The target is a secreted bacterial protein, and the sequence used here may be a single domain of it. The binding site is a surface of strands and adjoining loops, where a nonpolar patch lies among charged and polar side chains. All structures and outcomes described here are computed predictions, and none comes from an experiment.

Target sequence: MQNITKIVIKLALLPLTLSFGISAQASQVPSQWYFGKWDCSIDRRPAKMQWLVVDDPQTSCSGGVCSSSSGVKVVGRFSDNGSAWVPLSKNYLRGNDFGIRYQGAEPDNWFLRYNPSTKVASGWTTWRNNKYPLQCTWRSR

Starting minibinder, 69 residues: PPFGAPAKELTPAETQALIERAAREMLKEPDREFTPADVEVWLWENGAAGDDLNDEVDEVLRLIAEARQ

The predicted pose of the binder on its target:
């Protein structure tokens, strides 16, 4: 009888704790249209773009006392035709207009304009002062 | 415009080592709960390739949960 009671109590507590922590932290950042996973075409090549929401807790220590607080951040990345992932960052977001910093070997500023009716974002990449077409279709979160 | 650098595929042994390293590093934060996205970004930042890391992420989370029992 002691073993059955201990098992039930432990099982009930563990699932609830894990679900609560994960869900609460992930939902703290406002949803933006560019979040998620996108299938793209960059200068007629297939590509992938992702903007993932991750936990970013902040820990500070002073005089041997530490405290932490919850936080989230958005991590962007891009893969051109199956290549290694390159970091992206947000330059600006103005409604459906999204300025992106491509942080590859030759960093550049890119642009996408979102159409919510089609879930397609269209614009351009740059390379050495030339613009090339970029189009992305939203796939999933 | 240039193509990106070729993705470097990991062997099964390198993948397993990365999974185990991820779990060890994340367990250094004993009270922190990690989401699948947290693990996916960690793996990518530490050398995992590809856009489908679901099995790898699940294994890292399983190792963390096992160690915390």
């Amino acid at each position: 009888m002691q073993n059955i009671t201990k098992i039930v109590i432990k099982l009930a507590l563990l699932p609830l704790t894990l679900s609560f922590g994960i869900s609460a932290q992930a939902s703290q950042v406002p949803s933006q249209w560019y979040f998620g996973k996108w299938d793209c075409s960059i200068d007629r090549r297939p590509a992938k773009m992702q903007w993932l929401v991750v936990d970013d807790p902040q820990t500070s220590c002073s005089g041997g006392v530490c405290s932490s607080s919850s936080g989230v951040k958005v991590v962007g990345r891009f893969s051109d035709n199956g290549s290694a992932w390159v970091p992206l960052s947000k330059n600006y977001l103005r409604g459906n207009d999204f300025g992106i910093r491509y942080q590859g070997a030759e960093p550049d500023n890119w642009f996408l304009r979102y159409n919510p009716s089609t879930k397609v974002a269209s614009g351009w990449t740059t390379w050495r002062n030339n613009k090339y077409p970029l189009q992305c279709t939203w796939r999933s979160r | 415009p240039p193509f990106g650098a070729p993705a470097k595929e990991l062997t099964p042994a390198e993948t397993q080592a990365l999974i185990e390293r991820a779990a060890r590093e994340m367990l250094k934060e004993p009270d922190r709960e990690f989401t699948p996205a947290d693990v996916e970004v960690w793996l990518w930042e530490n050398g995992a390739a590809g856009d489908d890391l679901n099995d790898e992420v699940d294994e890292v989370l399983r190792l963390i949960a096992e160690a915390r029992q």

In the starting model, helix 2 of the binder lies across the strands, with its Val41 against target Leu52, Val54 and Val75, and its Trp44 against target Val75, Arg77, Trp85 and Pro87. The loops flanking this helix and the binder's N-terminal loop add further contacts. Each step is compared with the parent, the best design so far, and replacements are carried forward only where stated.

## Step 1: Glu33Gln + Ala37Gly

Predicted binding is weaker with Glu33Gln + Ala37Gly. In the parent, loop residue Glu33 only grazes target Asp55, and Ala37 in helix 2 lightly touches target Val53 and Val54. The variant cannot be placed reliably on the target. Glycine may destabilize the helix by making its backbone more flexible, but the effects of the two replacements cannot be separated.

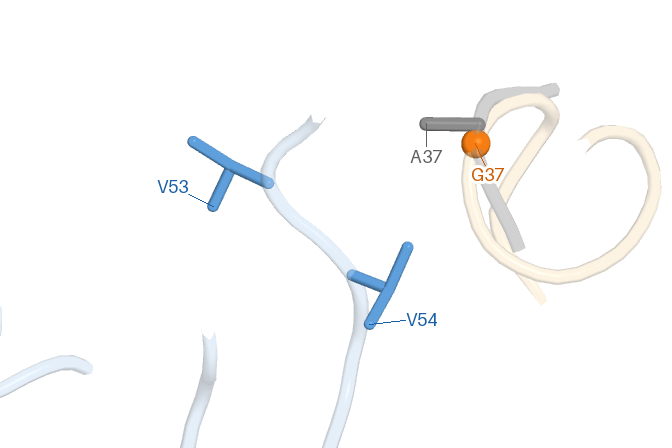
Ala37Gly beside target Val53 and Val54, with the old side chain in gray, the new residue in orange and the target's residues in blue. Dashes in these pictures mark polar contacts in a single prediction; only those that persist from model to model count as bonds in the text.

## Step 2: Gly4Ala + Ala5Leu

Gly4Ala + Ala5Leu, in the N-terminal loop, leaves predicted binding essentially unchanged. The pose shifts, yet binder residue 4 still brushes target Ser83, and residue 5 keeps its hydrogen bond with target Ala84. That bond joins backbone to backbone, which may explain why it survives a larger side chain.

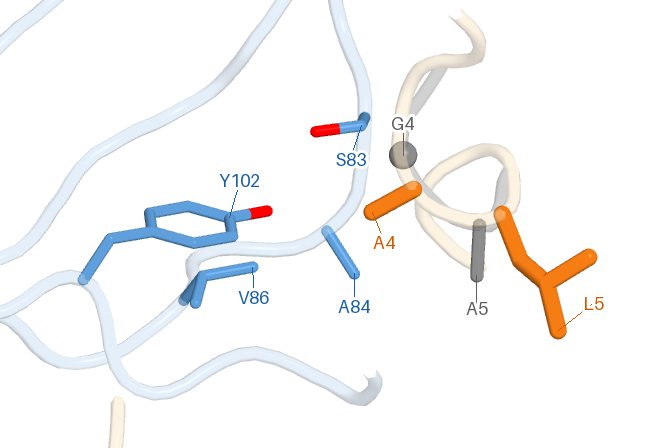
Gly4Ala + Ala5Leu with target Ser83, Ala84, Val86 and Tyr102.

## Step 3: Ala37Gln

The Ala37Gln variant scores about level with the parent. Alanine at this helix 2 position scarcely reaches target Val53 and Val54, whereas the longer glutamine rests against target Leu52. The cost of ordering a flexible side chain may cancel whatever the added packing provides.

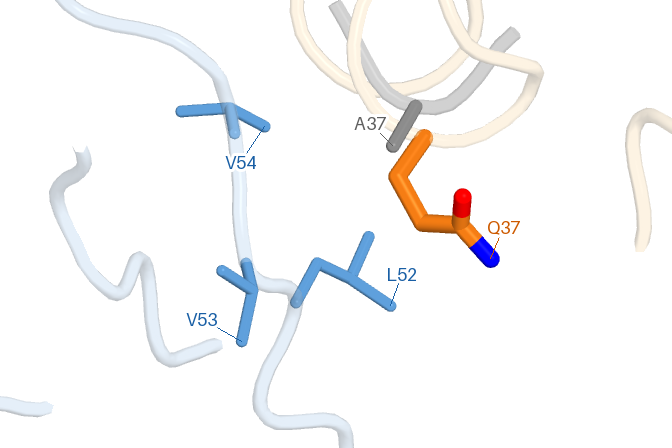
Ala37Gln next to target Leu52, Val53 and Val54.

## Step 4: Val41Thr

Predicted affinity falls with Val41Thr. The parent's valine projects from helix 2 onto target Leu52, Val54 and Val75, and the variant has no dependable pose. Threonine has nearly the shape of valine but carries a hydroxyl in place of a methyl group. A likely inference is that the hydroxyl would have to shed water against side chains that offer no hydrogen bond in return.

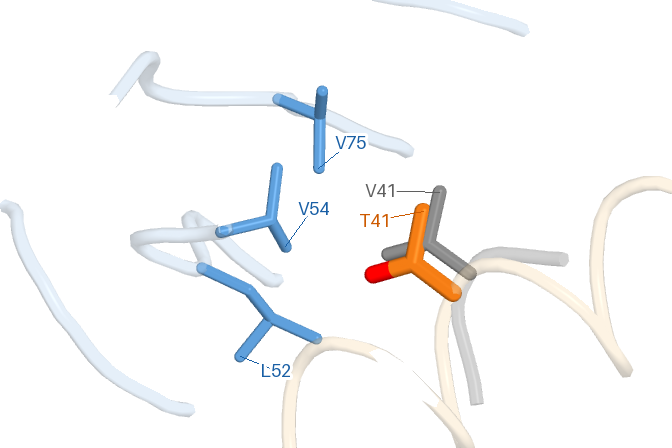
Val41Thr facing target Leu52, Val54 and Val75.

## Step 5: Phe3Met

Phe3Met makes little difference to predicted binding. From the N-terminal loop, phenylalanine lies against target Arg45. Methionine keeps that contact and also reaches target Asp80 and Asn81. Both are sizeable nonpolar residues that can lie along an arginine side chain, so the aromatic ring itself appears dispensable.

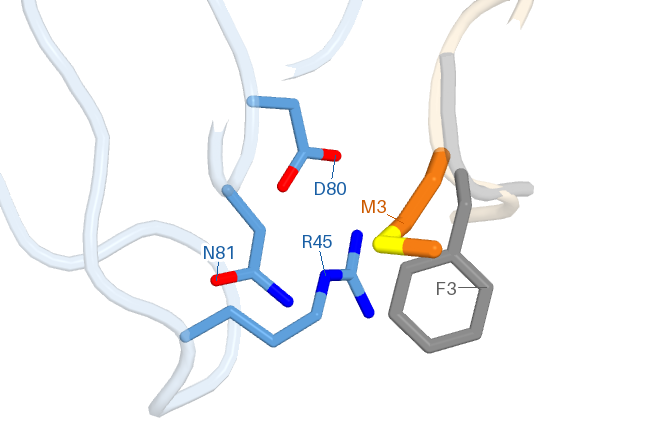
Phe3Met with target Arg45, Asp80 and Asn81.

## Step 6: Pro1Asn + Asn54Ser

With Pro1Asn + Asn54Ser, the design is predicted to bind much more tightly, and it becomes the parent. At the binder's N terminus, Pro1 lies against target Asp43, Trp127 and Tyr132, whereas Asn1 merely skims Trp127. Binder residue 54, in helix 3, has no persistent target contact before or after.

The interface also rearranges elsewhere. Binder Ala7 gains a backbone-to-backbone hydrogen bond with target Gly82, and binder Ala37 settles onto target Leu52. Binder Trp44 leaves target Trp85 and Pro87 and meets Gln50, while binder Glu40 loses its salt bridge to target Arg77. Releasing the N terminus may let the rest of the binder seat more favorably, although neither replacement can be credited alone.

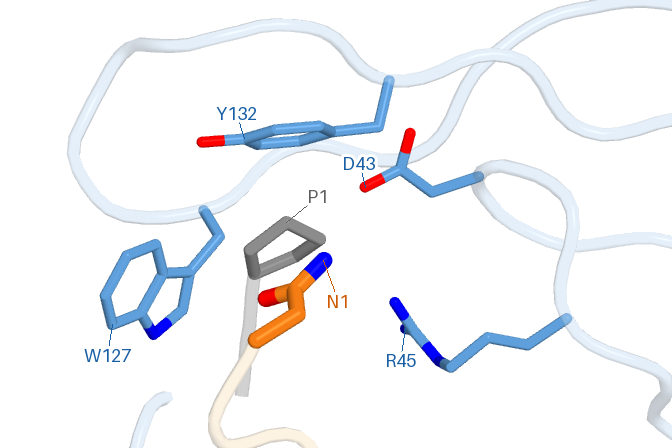
Pro1Asn near target Asp43, Arg45, Trp127 and Tyr132.

## Step 7: Asp31Arg

Asp31Arg greatly reduces predicted binding. Neither side chain at this loop position touches the target consistently, but packing is lost elsewhere: binder Phe3, Ala37 and Trp44 part from target Asp80, Leu52 and Gly76, respectively. Local contacts do not explain the result. Losing the aspartate might alter the loop's shape or the binder's attraction to a site rich in lysine and arginine.

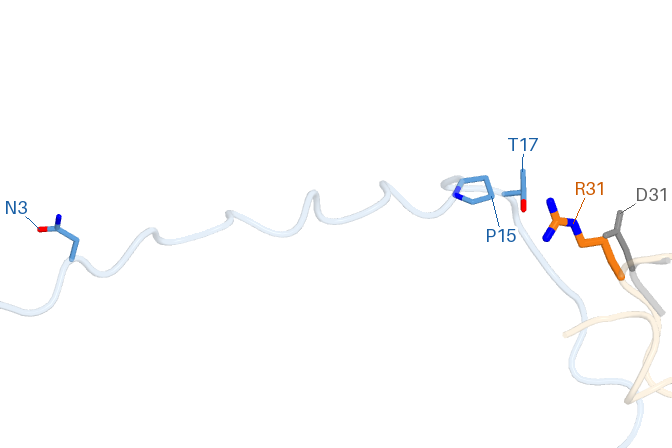
Asp31Arg, drawn with target Asn3, Pro15 and Thr17.

## Step 8: Asp51Leu

The Asp51Leu variant scores far below the parent. Asp51 sits in the loop after helix 2, where it forms a salt bridge with target Arg139, hydrogen bonds to target Gln50 and leans on target Lys48. Its backbone also bonds to target Lys37 and Gln50. With leucine, no reliable pose emerges. Leucine is branched much like aspartate, so the loss probably reflects the missing carboxylate in a polar, positively charged setting.

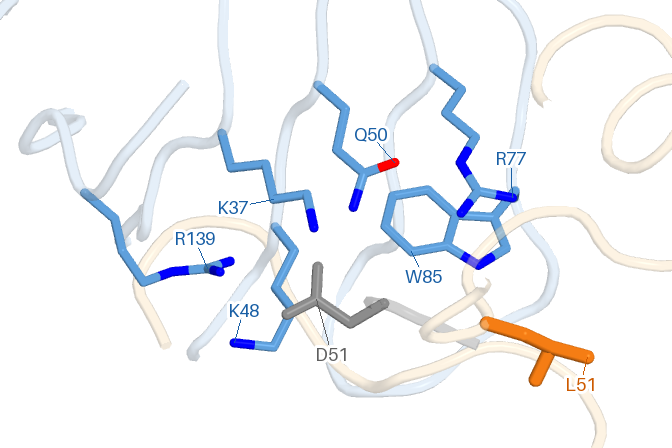
Asp51Leu, laid onto the parent's pose, among target Lys37, Lys48, Gln50 and Arg139.

## Step 9: Ala37Gln + Glu40Ile

Predicted binding is much weaker after Ala37Gln + Glu40Ile. Both helix 2 positions still contact target Leu52, and the glutamine also reaches target Val54. However, binder Arg32 leaves target Pro57, and binder Asp38 loses its hydrogen bond to the backbone of target Asp55, along with its closeness to that residue's like charge. Since Ala37Gln is neutral in step 3, suspicion falls on Glu40Ile or the combination, but that earlier comparison involves a different parent.

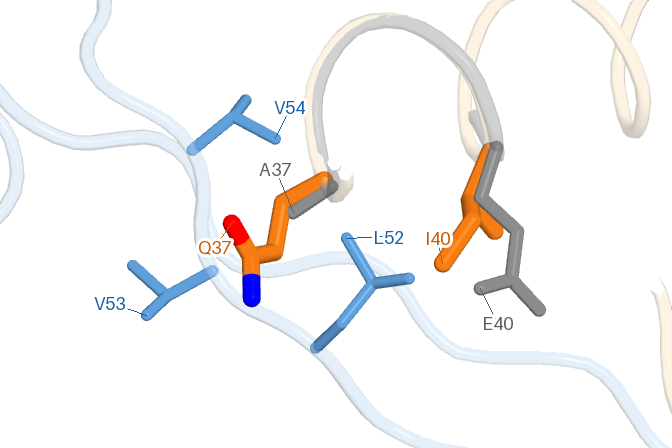
Ala37Gln + Glu40Ile with target Leu52, Val53 and Val54, the parent binder laid onto the new pose.

## Step 10: Phe3Tyr + Asp51Tyr

Predicted affinity falls sharply with Phe3Tyr + Asp51Tyr. In the parent, Phe3 rests on target Arg45 and Asp80, and Asp51 makes its polar contacts around target Gln50 and Arg139. The variant's placement is too uncertain to read new contacts. In light of step 8, losing the aspartate could account for the result, leaving the effect of the added hydroxyl at binder position 3 unknown.

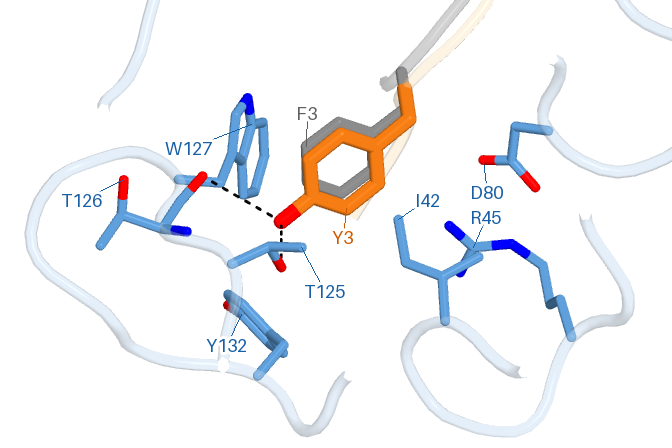
Phe3Tyr with target Arg45, Asp80, Trp127 and Tyr132.

## Step 11: Arg32Ile

Predicted binding is about the same with Arg32Ile. The arginine, in the loop before helix 2, lies against target Pro57, while isoleucine finds no lasting partner. Binder Ala37 also loses its packing against target Leu52, and hydrogen bonds disappear between binder Asp38 and the target Asp55 backbone, and between the binder Asp51 backbone and target Lys37. Evidently some modelled contacts can go at little cost, which argues against blaming these same losses for steps 7 and 9.

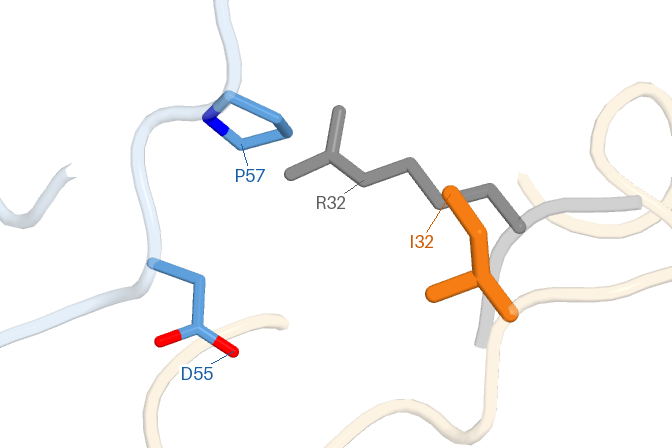
Arg32Ile beside target Asp55 and Pro57.

## Step 12: Asn1Pro + Asp31Gly

The design carrying Asn1Pro + Asp31Gly is predicted to bind far more weakly. The restored proline returns to target Asp43, Trp127 and Tyr132, and its backbone hydrogen bonds to target Arg45. Binder residue 31 still lacks a steady contact.

Much of the rearrangement in step 6 is reversed. Binder Glu40 pairs with target Lys37 and Arg77, and binder Trp44 moves from target Gln50 back to Trp85. Binder Ala7 and Ala37 lose their respective contacts with target Gly82 and Leu52. Because Ser54 is still present, this suggests that position 1 steers the pose, and that added salt bridges need not improve it. Proline cannot take all the blame, however, since step 7 shows that position 31 is also sensitive.

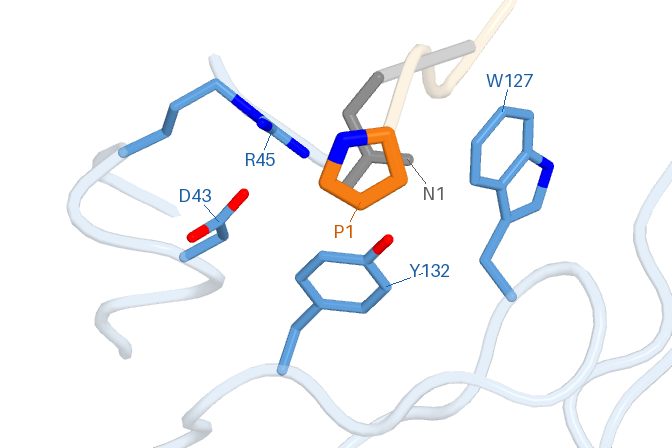
Asn1Pro near target Asp43, Arg45, Trp127 and Tyr132.

## Step 13: Pro6Ser

Pro6Ser leaves predicted affinity roughly where it is. Either residue in this part of the N-terminal loop makes only glancing contact with target Gly82, Ser83 and Ala84. Neither the rigidity of proline nor the hydroxyl of serine seems to matter much here.

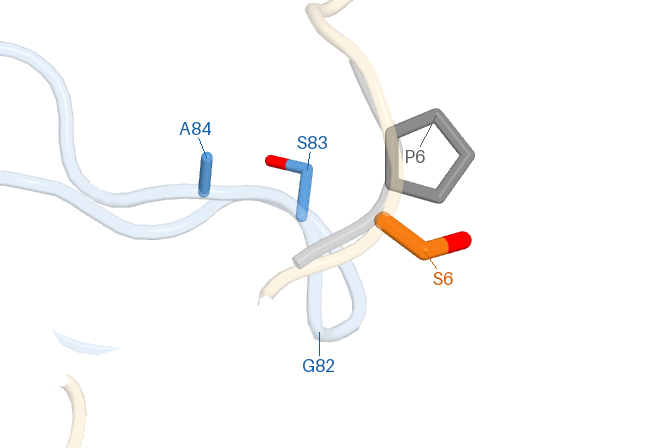
Pro6Ser alongside target Gly82, Ser83 and Ala84.

## Step 14: Trp44Gln

With Trp44Gln, predicted binding is greatly reduced. The tryptophan of helix 2 spreads over target Gln50, Leu52, Val75, Gly76 and Arg77. Glutamine instead hydrogen bonds to target Gln50 and touches Trp85. Binder Ala37 loses target Leu52, and the backbones of binder Ala48 and Ala49 lose hydrogen bonds to target Arg77 and Trp85, respectively.

Binder Glu40 and Glu45 gain salt bridges to target Lys37 and Arg77, and binder Ala7 meets target Ala84, but these do not compensate. The broad indole ring probably covers this surface, and positions the following loop, in a way that a small amide cannot.

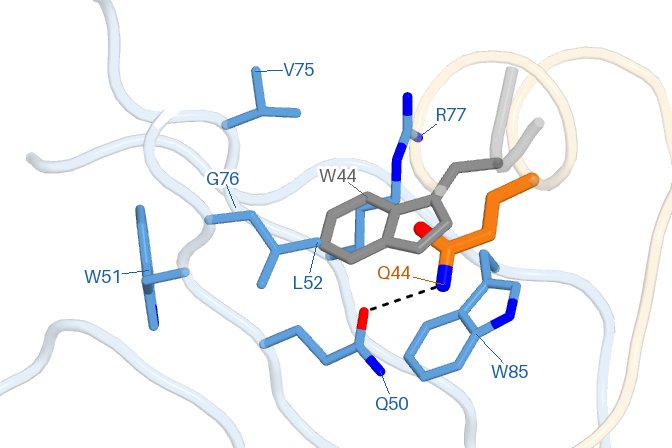
Trp44Gln with target Gln50, Leu52, Val75, Gly76, Arg77 and Trp85.

## Step 15: Ala37Asn

Predicted binding is stronger with Ala37Asn, and this variant becomes the parent. Asparagine keeps alanine's contact with target Leu52 and adds a hydrogen bond to the backbone of target Val53. A strand can offer polar backbone groups even where its side chains are nonpolar. The short amide seems to have a suitable reach from helix 2, whereas the longer glutamine in steps 3 and 9 packs without forming this bond.

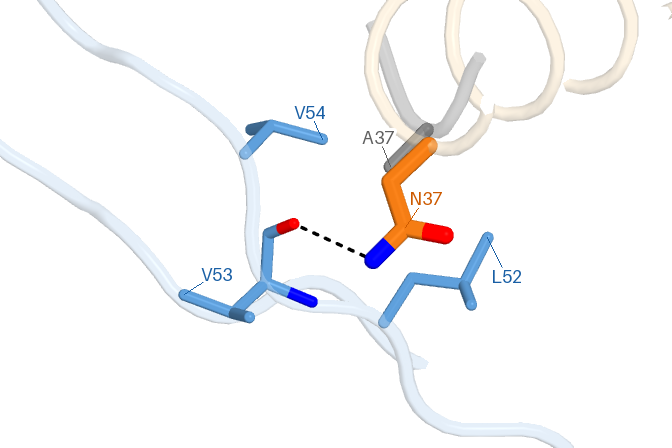
Ala37Asn next to target Leu52, Val53 and Val54.

## Step 16: Val41Ala

The Val41Ala variant scores about the same as the parent. Valine sits firmly against target Leu52, Val54 and Val75, which alanine only just reaches. Together with step 4, this suggests that the patch tolerates a smaller nonpolar group more readily than a polar one, although the two steps have different parents.

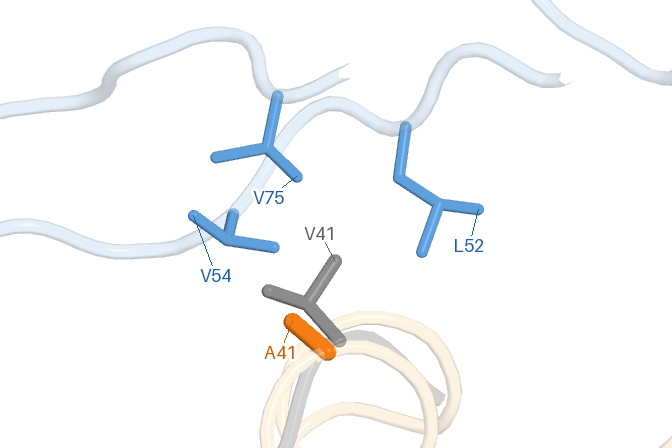
Val41Ala facing target Leu52, Val54 and Val75.

## Step 17: Glu33Lys

Predicted binding is effectively unchanged by Glu33Lys. Reversing this loop residue's charge might be expected to attract target Asp55, but glutamate and lysine alike make only marginal contact with it. Water probably screens charges so loosely associated.

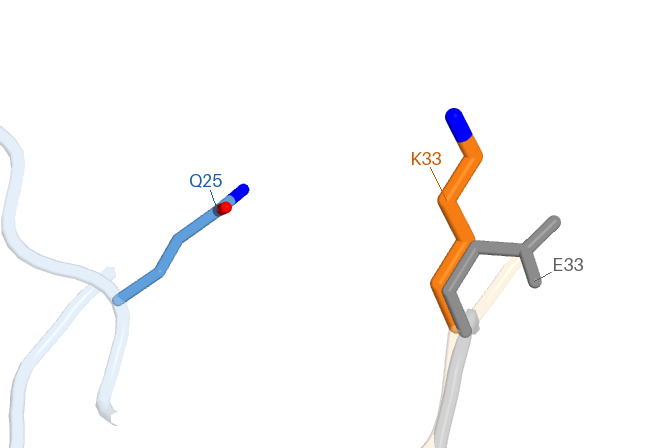
Glu33Lys, drawn with target Gln25.

## Step 18: Asn37Tyr + Asp51Phe

Asn37Tyr + Asp51Phe makes predicted binding much weaker. In the parent, Asn37 bonds to the backbone of target Val53, while Asp51 forms salt bridges with target Lys48 and Arg139 and hydrogen bonds with Gln50. The variant yields no trustworthy pose. Bulky aromatic rings are unlikely to reproduce these interactions, but losing the aspartate may be enough, so tyrosine at position 37 cannot be judged separately.

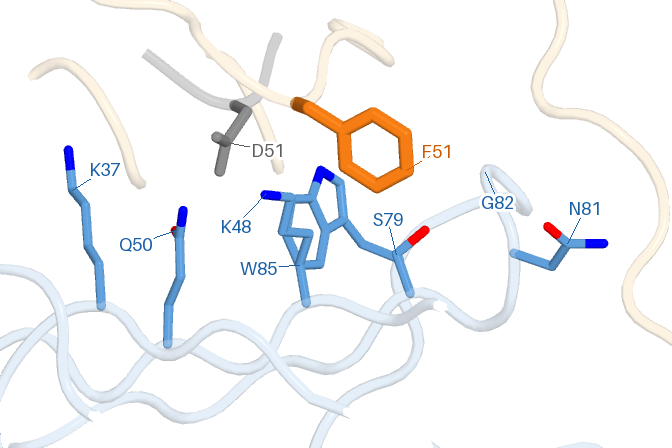
Asp51Phe with target Lys37, Lys48, Gln50 and Trp85.

## The resulting design

The best design is that of step 15. It carries Pro1Asn + Ala37Asn + Asn54Ser, has a confidently modelled interface and is predicted to bind far more tightly than the starting minibinder.

Final sequence: NPFGAPAKELTPAETQALIERAAREMLKEPDREFTPNDVEVWLWENGAAGDDLSDEVDEVLRLIAEARQ

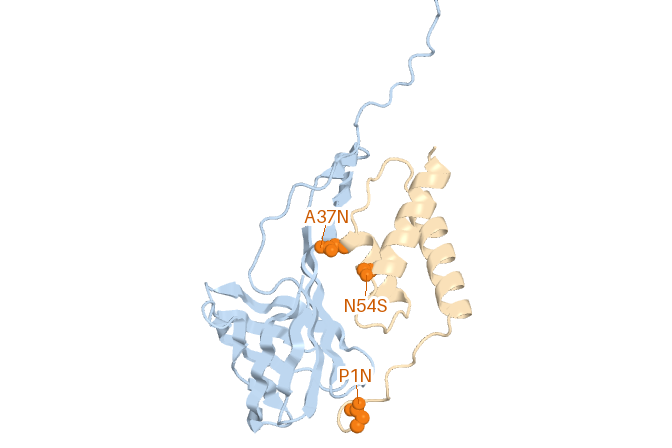
The whole final complex, with the target in pale blue, the binder in pale orange and the side chains that differ from the start as orange spheres.

The predictions favor an interface built on binder helix 2 and the loop after it. Position 44 suits a broad aromatic side chain, tryptophan, spanning target Gln50, Leu52 and Val75 to Arg77. Position 51 suits aspartate, facing target Lys48, Gln50 and Arg139, and every variant lacking it scores far lower. Position 37 does best with asparagine, which reaches the backbone of target Val53, and position 41 accepts nonpolar valine or alanine.

Around this core, the favored design bonds the backbones of its residues 5 and 7 to target Ala84 and Gly82, and has Asn1 together with Ser54. Binder positions 3 to 6 tolerate modest changes, and Arg32Ile and Glu33Lys are neutral. The predictions argue against threonine at binder position 41, glutamine at 44, nonpolar or aromatic residues at 51, and arginine in place of Asp31, despite its lack of steady contact. On the less certain evidence of paired replacements, they also discourage proline at position 1, glycine at 31 or 37, and isoleucine at 40.